# A minibinder against ribosome-binding factor A

A phenylalanine sits on a loop of ribosome-binding factor A, offering its aromatic ring to a partner. The site around it includes a second loop bearing a methionine and a helix with both acidic and nonpolar side chains. Our target is this protein from the Bacteroidota/Chlorobiota group, and our binder is a 74-residue minibinder.

The target sequence is: MGHRVERLASQIKDELSMIMLLKYSNSPFGMITITGVRLTADLRLAKVYFSVFERTKRKEALEKVNNDTPAIRHELASKIRVRFMPELRFYIDDTADQVEKIEKLLKEIHKNDNQVGNELSGN

The starting binder is: QLFEVKPLGVSAKDFRPKPVEYKDYTLYFNPPIKHRGRYRVFLQVNPAKGAKNISFEELKKVAEEKGFELFKIQ

The two are predicted to dock like this:
């Protein structure tokens, strides 16, 4: 466990949150929120997790963010002082969907037998 | 439309209101962003199909009624 890794991940999350908020404020896929950043111990890769308010727009949002990654990384490099800027990889955070699916499954189990929840968790 | 928000009477860190429906607009609040030592809150306004952007002055009045102060980005 490294305090340096945790500090840099937090800095990346904070700065990316602002960068992406401003970049996508007028986008057709709606509000994007960074929910977490996981930085590898060697500081070479930052896994960035984000949620999209419009669930039906997630694929569109991820595709746009992936295409914009070089520009996003370049802007991030101007905001954070590091020797080498990590590569950025973006992932959809579907935690809320998983919770909702589990709650729906639990409600159906309480009433009767129905098992729909596993499919969403298998994402 | 994007605006910055200063909650009144509650810490920005804890300001997480649900989306607000107002006329032909839906108001969404981003979870508070910790940025350079302080928490900042933002409001995104989505007009319904065919509606024009809401004026800042009208939205500011709504903000005051809902307990937050509204600022233009910049």
């Amino acid at each position: 466990m490294g305090h340096r890794v945790e500090r840099l991940a937090s800095q990346i999350k904070d700065e990316l949150s602002m960068i992406m908020l401003l970049k996508y404020s007028n986008s057709p896929f709606g509000m994007i929120t960074i929910t977490g950043v996981r930085l590898t111990a060697d500081l070479r890769l930052a896994k960035v997790y984000f949620s999209v308010f419009e669930r039906t727009k997630r694929k569109e949002a991820l595709e746009k963010v992936n295409n914009d990654t070089p520009a996003i990384r370049h802007e991030l490099a101007s905001k954070i002082r590091v020797r080498f800027m990590p590569e950025l990889r973006f992932y959809i955070d579907d935690t809320a969907d998983q919770v909702e699916k589990i709650e729906k499954l639990l409600k159906e189990i309480h009433k009767n037998d129905n098992q729909v929840g596993n499919e969403l968790s298998g994402n | 439309q994007l605006f910055e928000v200063k909650p009144l009477g509650v810490s920005a860190k804890d300001f997480r209101p649900k989306p607000v429906e107002y006329k032909d607009y839906t108001l969404y609040f981003n979870p508070p962003i910790k940025h350079r030592g302080r928490y900042r809150v933002f409001l995104q306004v989505n007009p319904a199909k065919g509606a024009k952007n809401i004026s800042f002055e009208e939205l500011k009045k709504v903000a005051e009624e809902k307990g937050f102060e509204l600022f233009k980005i910049q």

Nothing here is measured: all structures and effects on binding are computed predictions. Every mutation is in the binder, and each mutant is compared with the parent sequence, meaning the best design so far.

## The contacts with the target's loops

Does Tyr28Phe undermine what the parent sequence already does well? No, predicted binding roughly keeps pace, and the parent stays. On the binder's third strand, Tyr28 lies against target Met31 and Phe53. Without the hydroxyl, the ring keeps Phe53 but loses Met31, and binder Gln44 gives up its hydrogen bond to the backbone of target Ser25. Those losses seem to cost little here.

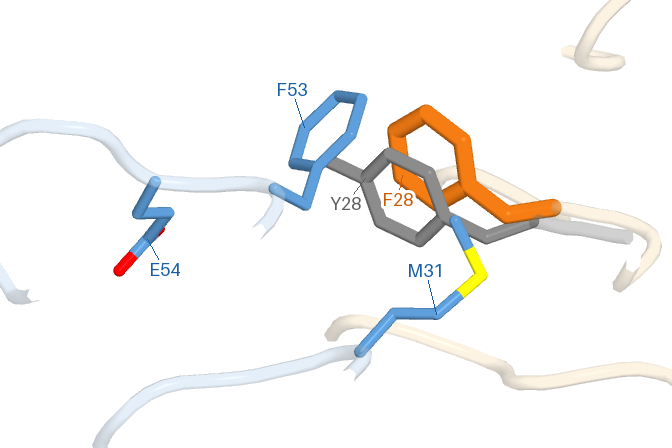
Tyr28Phe beside target Met31, Phe53 and Glu54, with the old side chain in gray, the new one in orange and target residues in blue. In every panel, a dashed line is a polar contact in that particular model; a bond that most other predictions lack is treated as absent in the text.

Do Leu2Glu, Asn30Thr, Pro31Ser and Arg36Asn together improve complementarity? No, predicted binding worsens, and the set is dropped. In the parent, first-strand Leu2 rests against target Leu21 and Ser25. Among the binder's loop residues, Asn30 meets target Met31, Pro31 meets Thr33, and Arg36 forms a salt bridge with Glu15. The mutant cannot be placed reliably on the target. Putting a charge beside a leucine or removing a salt bridge could each hurt, but we cannot separate the causes.

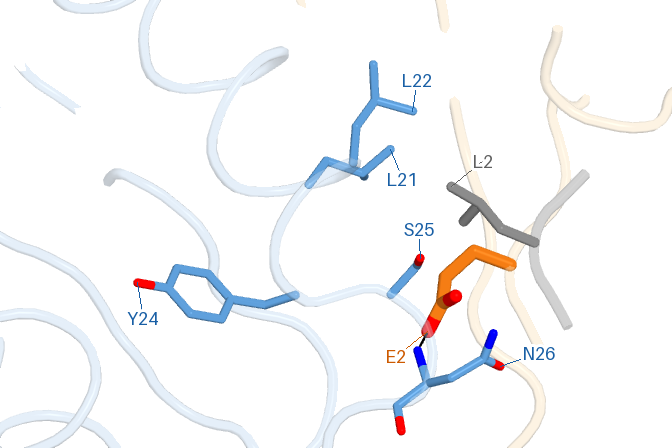
Leu2Glu with target Leu21, Leu22, Tyr24, Ser25 and Asn26.

## Along the target's helix

Is Lys34Leu deleterious? No, it is predicted to be about neutral, and we keep the parent. Lys34, on the binder's fourth strand, only grazes target Asp14, and leucine does the same. Lysine's positive charge apparently contributes little, despite the nearby acid.

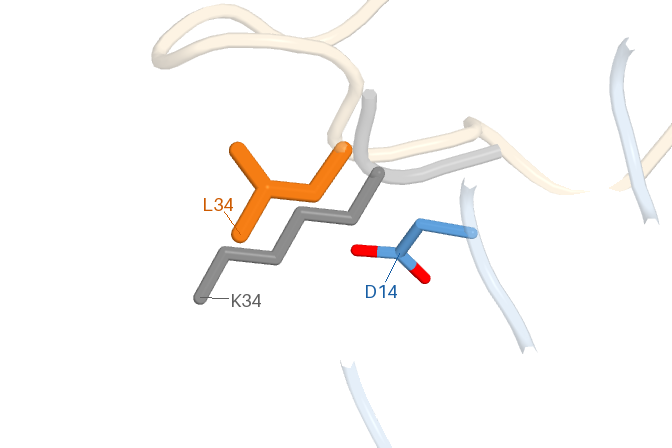
Lys34Leu beside target Asp14.

Does Lys34His sacrifice binding strength? No, predicted strength improves, and this mutant becomes the parent. Where lysine brushes past target Asp14, histidine forms a hydrogen bond to it. A shorter, less flexible side chain may hold its donor where the carboxylate can use it, which leucine, having no side-chain donor, cannot do.

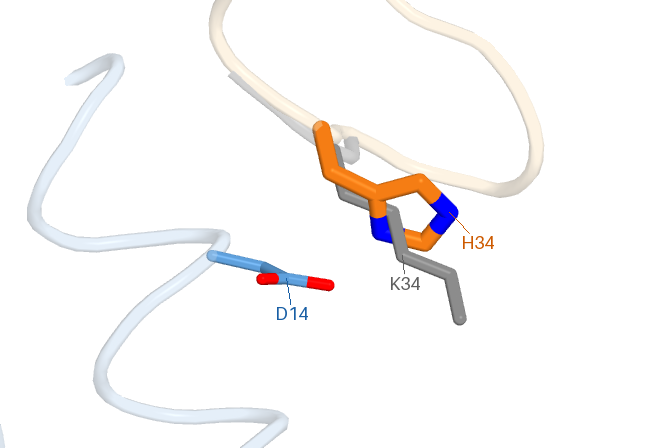
Lys34His beside target Asp14.

Suppose someone claims that Phe42Met makes a better binder: should we agree? No, it is predicted to bind worse and is set aside. Phe42, on the fifth strand, sits against Met18 and Leu21 of the target helix. Methionine reaches both, while binder Ile33 loses target Met18 and binder Asn30 picks up Leu21. A flexible chain probably covers this nonpolar patch less well than a broad, rigid ring.

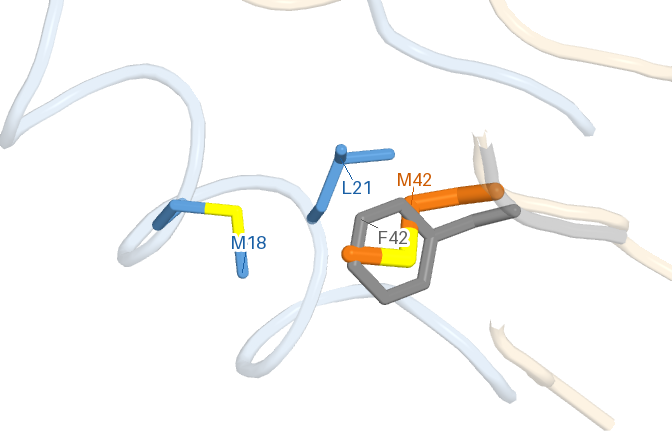
Phe42Met with target Met18 and Leu21.

## The binder's helix

Is Lys66Met predicted to strengthen or weaken binding? It is predicted to strengthen it, and the mutation is carried forward. Position 66 lies in the binder's helix, where neither lysine nor methionine makes lasting contact with the target. The contacts do not explain this gain.

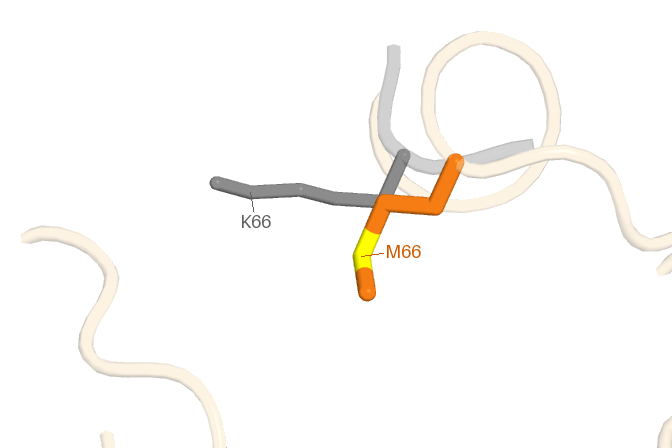
Lys66Met, with no target residue near enough to be drawn.

## The fourth strand

Does Ile33Val undermine what the parent does well? Yes, predicted binding falls sharply, so isoleucine stays. Binder Ile33 nestles against Ser17, Met18 and Leu21 on the target helix. Valine, one carbon shorter, only skims Ser17 and Met18 and no longer reaches Leu21; binder Pro31 also loses target Met31. Even a conservative mutation can be costly when, as seems likely here, the missing carbon is what bridges the gap.

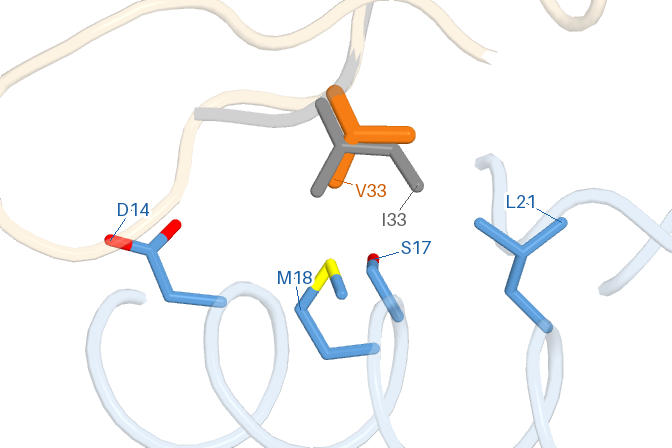
Ile33Val with target Asp14, Ser17, Met18 and Leu21.

Does His34Phe improve complementarity? No, predicted binding becomes much worse, and histidine is retained. The hydrogen bond to target Asp14 gives way to a glancing touch, and a new contact between binder Asn30 and target Leu21 does not make up for it. Histidine's advantage therefore seems to come from its polar nitrogens, since a ring alone is not enough.

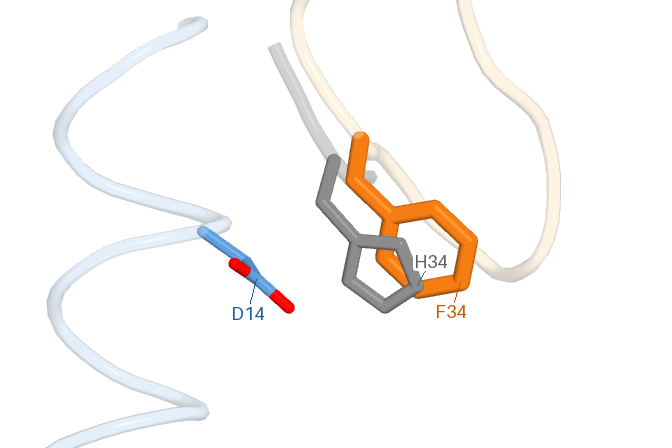
His34Phe beside target Asp14.

## The N-terminus and the central contacts

Is the combination of Gln1Met, Glu4Met, Phe29Leu and Asn30Ser deleterious? No, it is predicted to be advantageous, and all four enter the parent. Gln1 only brushes target Asn26, whereas Met1 uses its backbone to hydrogen-bond with Asn26 and with the backbone of Ser25. Position 4 stays clear of the target. Third-strand Leu29 lightly touches target Met31, as phenylalanine does, and now Phe53 too, while Ser30 preserves asparagine's contact with Met31.

Other binder residues adjust. Leu2 gains target Leu22, and Tyr28 gains Gly30 and a hydrogen bond to Glu54, while Pro31 loses Met31 and Ile33 loses Ser17 and Met18. The new hydrogen bonds may explain the improvement, but no single mutation can take the credit.

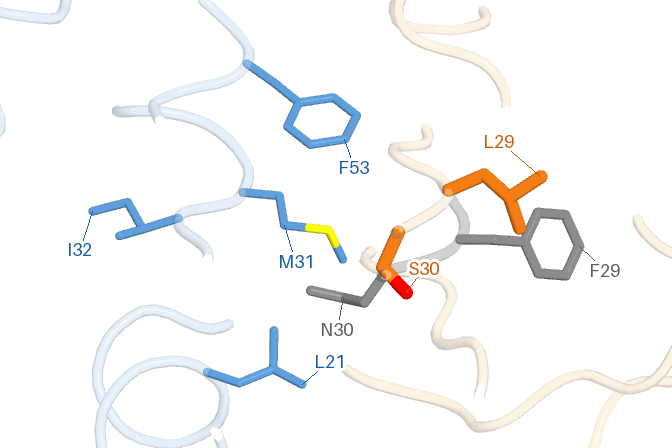
Asn30Ser and Phe29Leu with target Leu21, Met31, Ile32 and Phe53.

Does Met1His sacrifice binding strength? No, predicted strength is about the same, and methionine remains. Histidine makes the same hydrogen bonds to target Ser25 and Asn26. They come from the binder's backbone, which plausibly explains why this exchange of side chains matters so little.

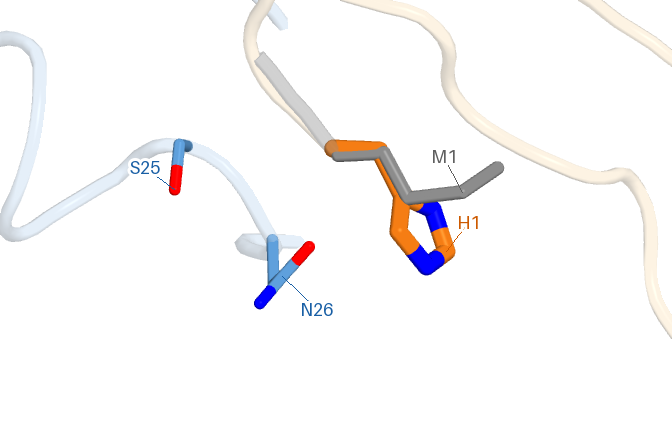
Met1His beside target Ser25 and Asn26.

Would you agree that Phe42Val makes a better binder than the parent? The prediction disagrees: it binds far worse and is discarded. Phenylalanine spans target Met18 and Leu21, but valine holds only Leu21, and the binder settles into a different position. Valine is nonpolar too, so the likely shortfall is size and reach.

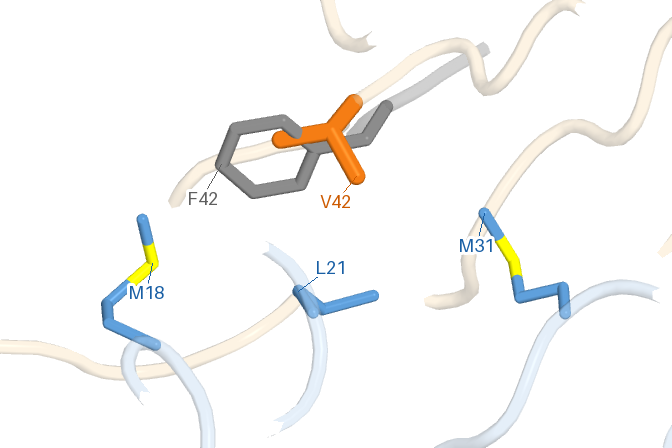
Phe42Val with target Met18, Leu21 and Met31.

Are Leu2Ile, Arg16Met, Tyr28Leu and His34Ser together predicted to strengthen or weaken binding? They are predicted to weaken it greatly, and none is kept. In the parent, Leu2 contacts target Leu21, Leu22 and Ser25, and loop residue Arg16 grazes Phe53. Tyr28 lies against target Gly30, Met31, Phe53 and Glu54, hydrogen-bonding to the last, and His34 bonds to Asp14. The mutant has no trustworthy modelled position. Leucine cannot supply tyrosine's hydrogen bond, and serine may be too short to supply histidine's, but the blame cannot be apportioned.

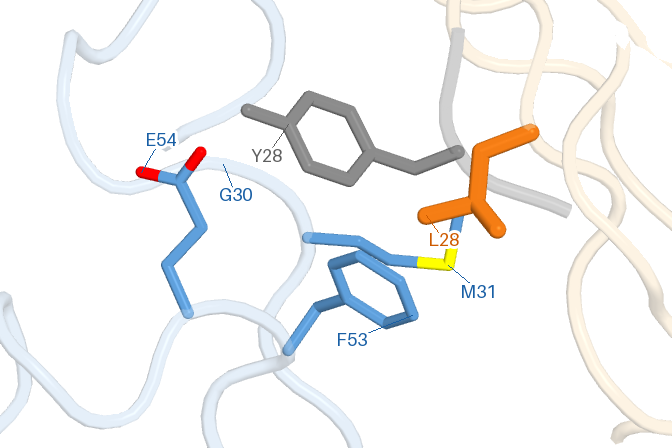
Tyr28Leu with target Gly30, Met31, Phe53 and Glu54.

## Facing the helix's acidic and nonpolar patches

Do Arg36Trp, Arg40Asn, Phe42Met and Leu43Phe undermine the parent's hold on the target? Yes, predicted binding suffers heavily, and the parent stands. Arg36 has a salt bridge to target Glu15 and a backbone hydrogen bond to Asp14; tryptophan trades these for contact with Met18. On the fifth strand, positions 40 and 43 lose their faint touches on target Met18 and Met31, respectively, while Met42 still meets Met18 and Leu21. The binder moves, and its Tyr28 loses close packing with target Glu54. Phe42Met is already unfavorable alone, and the lost charge pair may add to the damage.

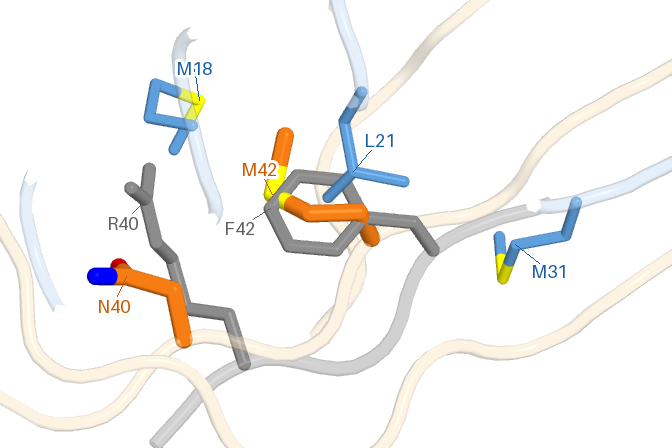
Phe42Met and Arg40Asn with target Met18, Leu21 and Met31.

Does His35Tyr improve complementarity? No, predicted binding worsens, so His35 stays. This fourth-strand histidine fits against target Asp14, Glu15 and Met18 and hydrogen-bonds to Glu15. Tyrosine keeps only Met18. Binder His34 and Arg36 also lose their hydrogen bonds to target Asp14, and binder Tyr28 its packing with Glu54, although binder Ile33 regains Ser17 and Met18. The larger ring seems to unsettle a whole group of polar contacts.

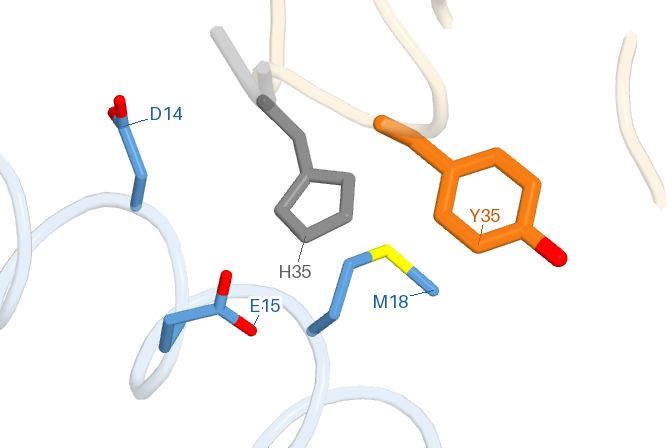
His35Tyr with target Asp14, Glu15 and Met18.

## Around the target's two loops and Leu21

Is Pro19Met deleterious? No, it is predicted to help, and this mutant becomes the parent. In the sequence it replaces, second-strand Pro19 makes only faint contact with target Glu54. Methionine lies against both Phe53 and Glu54, and binder Pro17 joins it at Phe53, although binder Arg36 loses its backbone hydrogen bond to Asp14. A long, pliable, nonpolar side chain appears well suited to covering the target's aromatic ring.

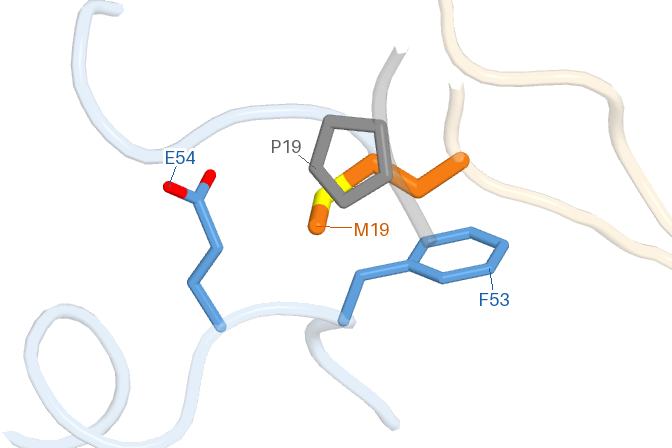
Pro19Met beside target Phe53 and Glu54.

Does Gln44Phe sacrifice binding strength? Yes, a great deal by prediction, and glutamine is kept. Fifth-strand Gln44 hydrogen-bonds to the backbone of target Tyr24 and Ser25 and touches Ser25 and Met31. Phenylalanine contacts Ser25, Asn26, Gly30 and Met31 but cannot form those bonds. Binder Asn46 also loses its bond to the backbone of target Ser27, and binder Leu2 loses Leu22, while binder Arg36 recovers its bond to Asp14. Wider contact apparently cannot compensate for leaving backbone groups without partners.

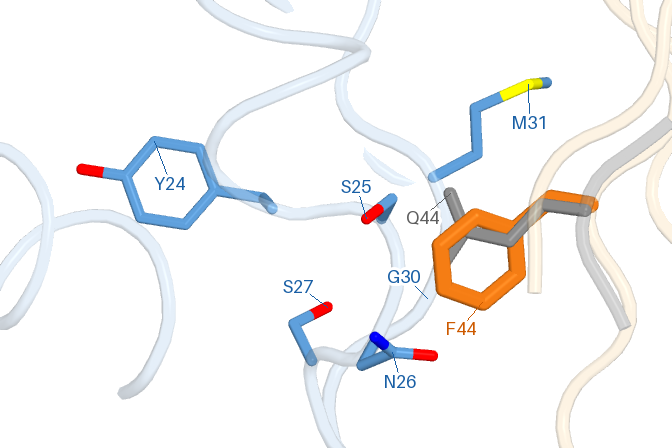
Gln44Phe with target Tyr24, Ser25, Asn26, Ser27, Gly30 and Met31.

If someone proposes Leu2Tyr as a better binder, do you agree? The prediction is that it binds far worse, so leucine stays. Tyrosine keeps target Leu21 and Ser25 but loses Leu22, while binder Gln44 gains a hydrogen bond to the backbone of target Met31. A compact, branched side chain may fit between the target's leucines better than a flat ring, though the contact changes are modest for so large a drop.

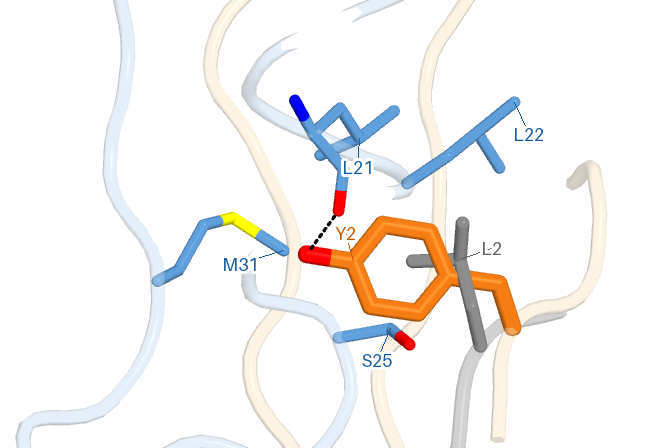
Leu2Tyr with target Leu21, Leu22, Ser25 and Met31.

Is Phe42Ser predicted to strengthen or weaken binding? It is predicted to weaken it severely, and it is not adopted. Like valine, serine keeps target Leu21 and loses Met18. Farther off, binder Met19 loses target Glu54, and binder Gln44 loses its bond to the Tyr24 backbone. The series suggests that size and shape both matter: methionine reaches both partners and costs less, while the short side chains cost much more.

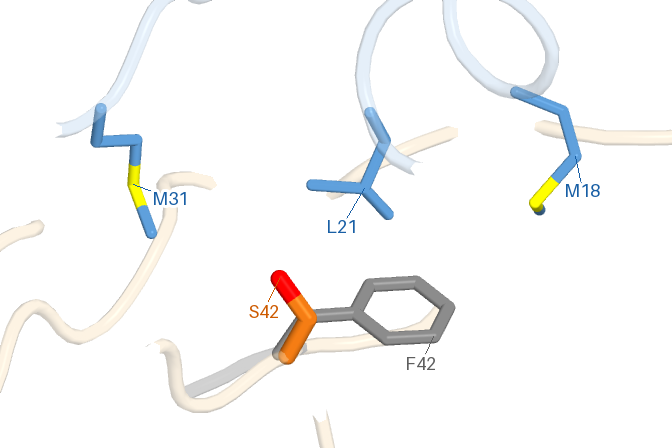
Phe42Ser with target Met18, Leu21 and Met31.

Does Met19His undermine what the parent does well? Yes, predicted binding is weaker, and methionine remains. Histidine still meets target Phe53 but loses Glu54. Binder Pro17 also leaves Phe53, and binder Gln44 loses its bond to the backbone of target Tyr24. A stiffer, more polar ring probably follows this surface less closely, even with an acid nearby.

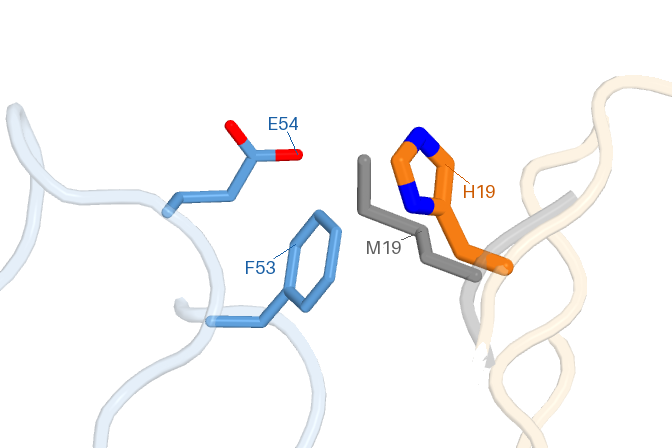
Met19His beside target Phe53 and Glu54.

## What this target wants

The best design overall is the Pro19Met mutant, which also carries Gln1Met, Glu4Met, Phe29Leu, Asn30Ser, Lys34His and Lys66Met. Its interface is modelled with confidence, and it is predicted to bind far better than the starting design.

Its sequence is: MLFMVKPLGVSAKDFRPKMVEYKDYTLYLSPPIHHRGRYRVFLQVNPAKGAKNISFEELKKVAEEMGFELFKIQ

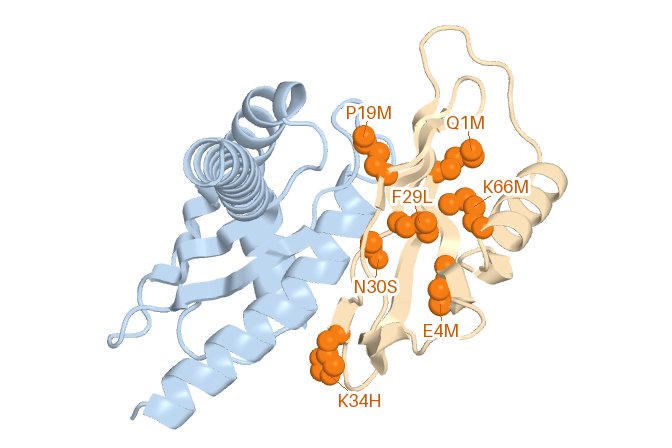
The whole final complex, with the target in pale blue, the binder in pale orange and side chains that differ from the start as orange spheres.

The predictions favor closely fitted nonpolar side chains over the target's Met18, Leu21 and Leu22: a broad phenylalanine at binder position 42, isoleucine at 33 and leucine at 2. At target Phe53 they favor a flexible methionine at binder position 19, alongside Pro17 and the ring of Tyr28.

Around these patches they favor well-placed hydrogen bonds. Binder His34 and His35 pair with target Asp14 and Glu15, and binder Gln44 and Asn46 engage the target backbone at Tyr24, Ser25 and Ser27. Binder Arg36 adds a salt bridge to Glu15, though it lies near the like charge of target Lys79 and is never mutated alone. Binder position 1 works through its backbone and accepts methionine or histidine.

The predictions argue against shrinking binder positions 33 or 42, putting tyrosine at 2 or histidine at 19, and replacing the hydrogen-bonding side chains at 34, 35 or 44 with larger, less polar rings.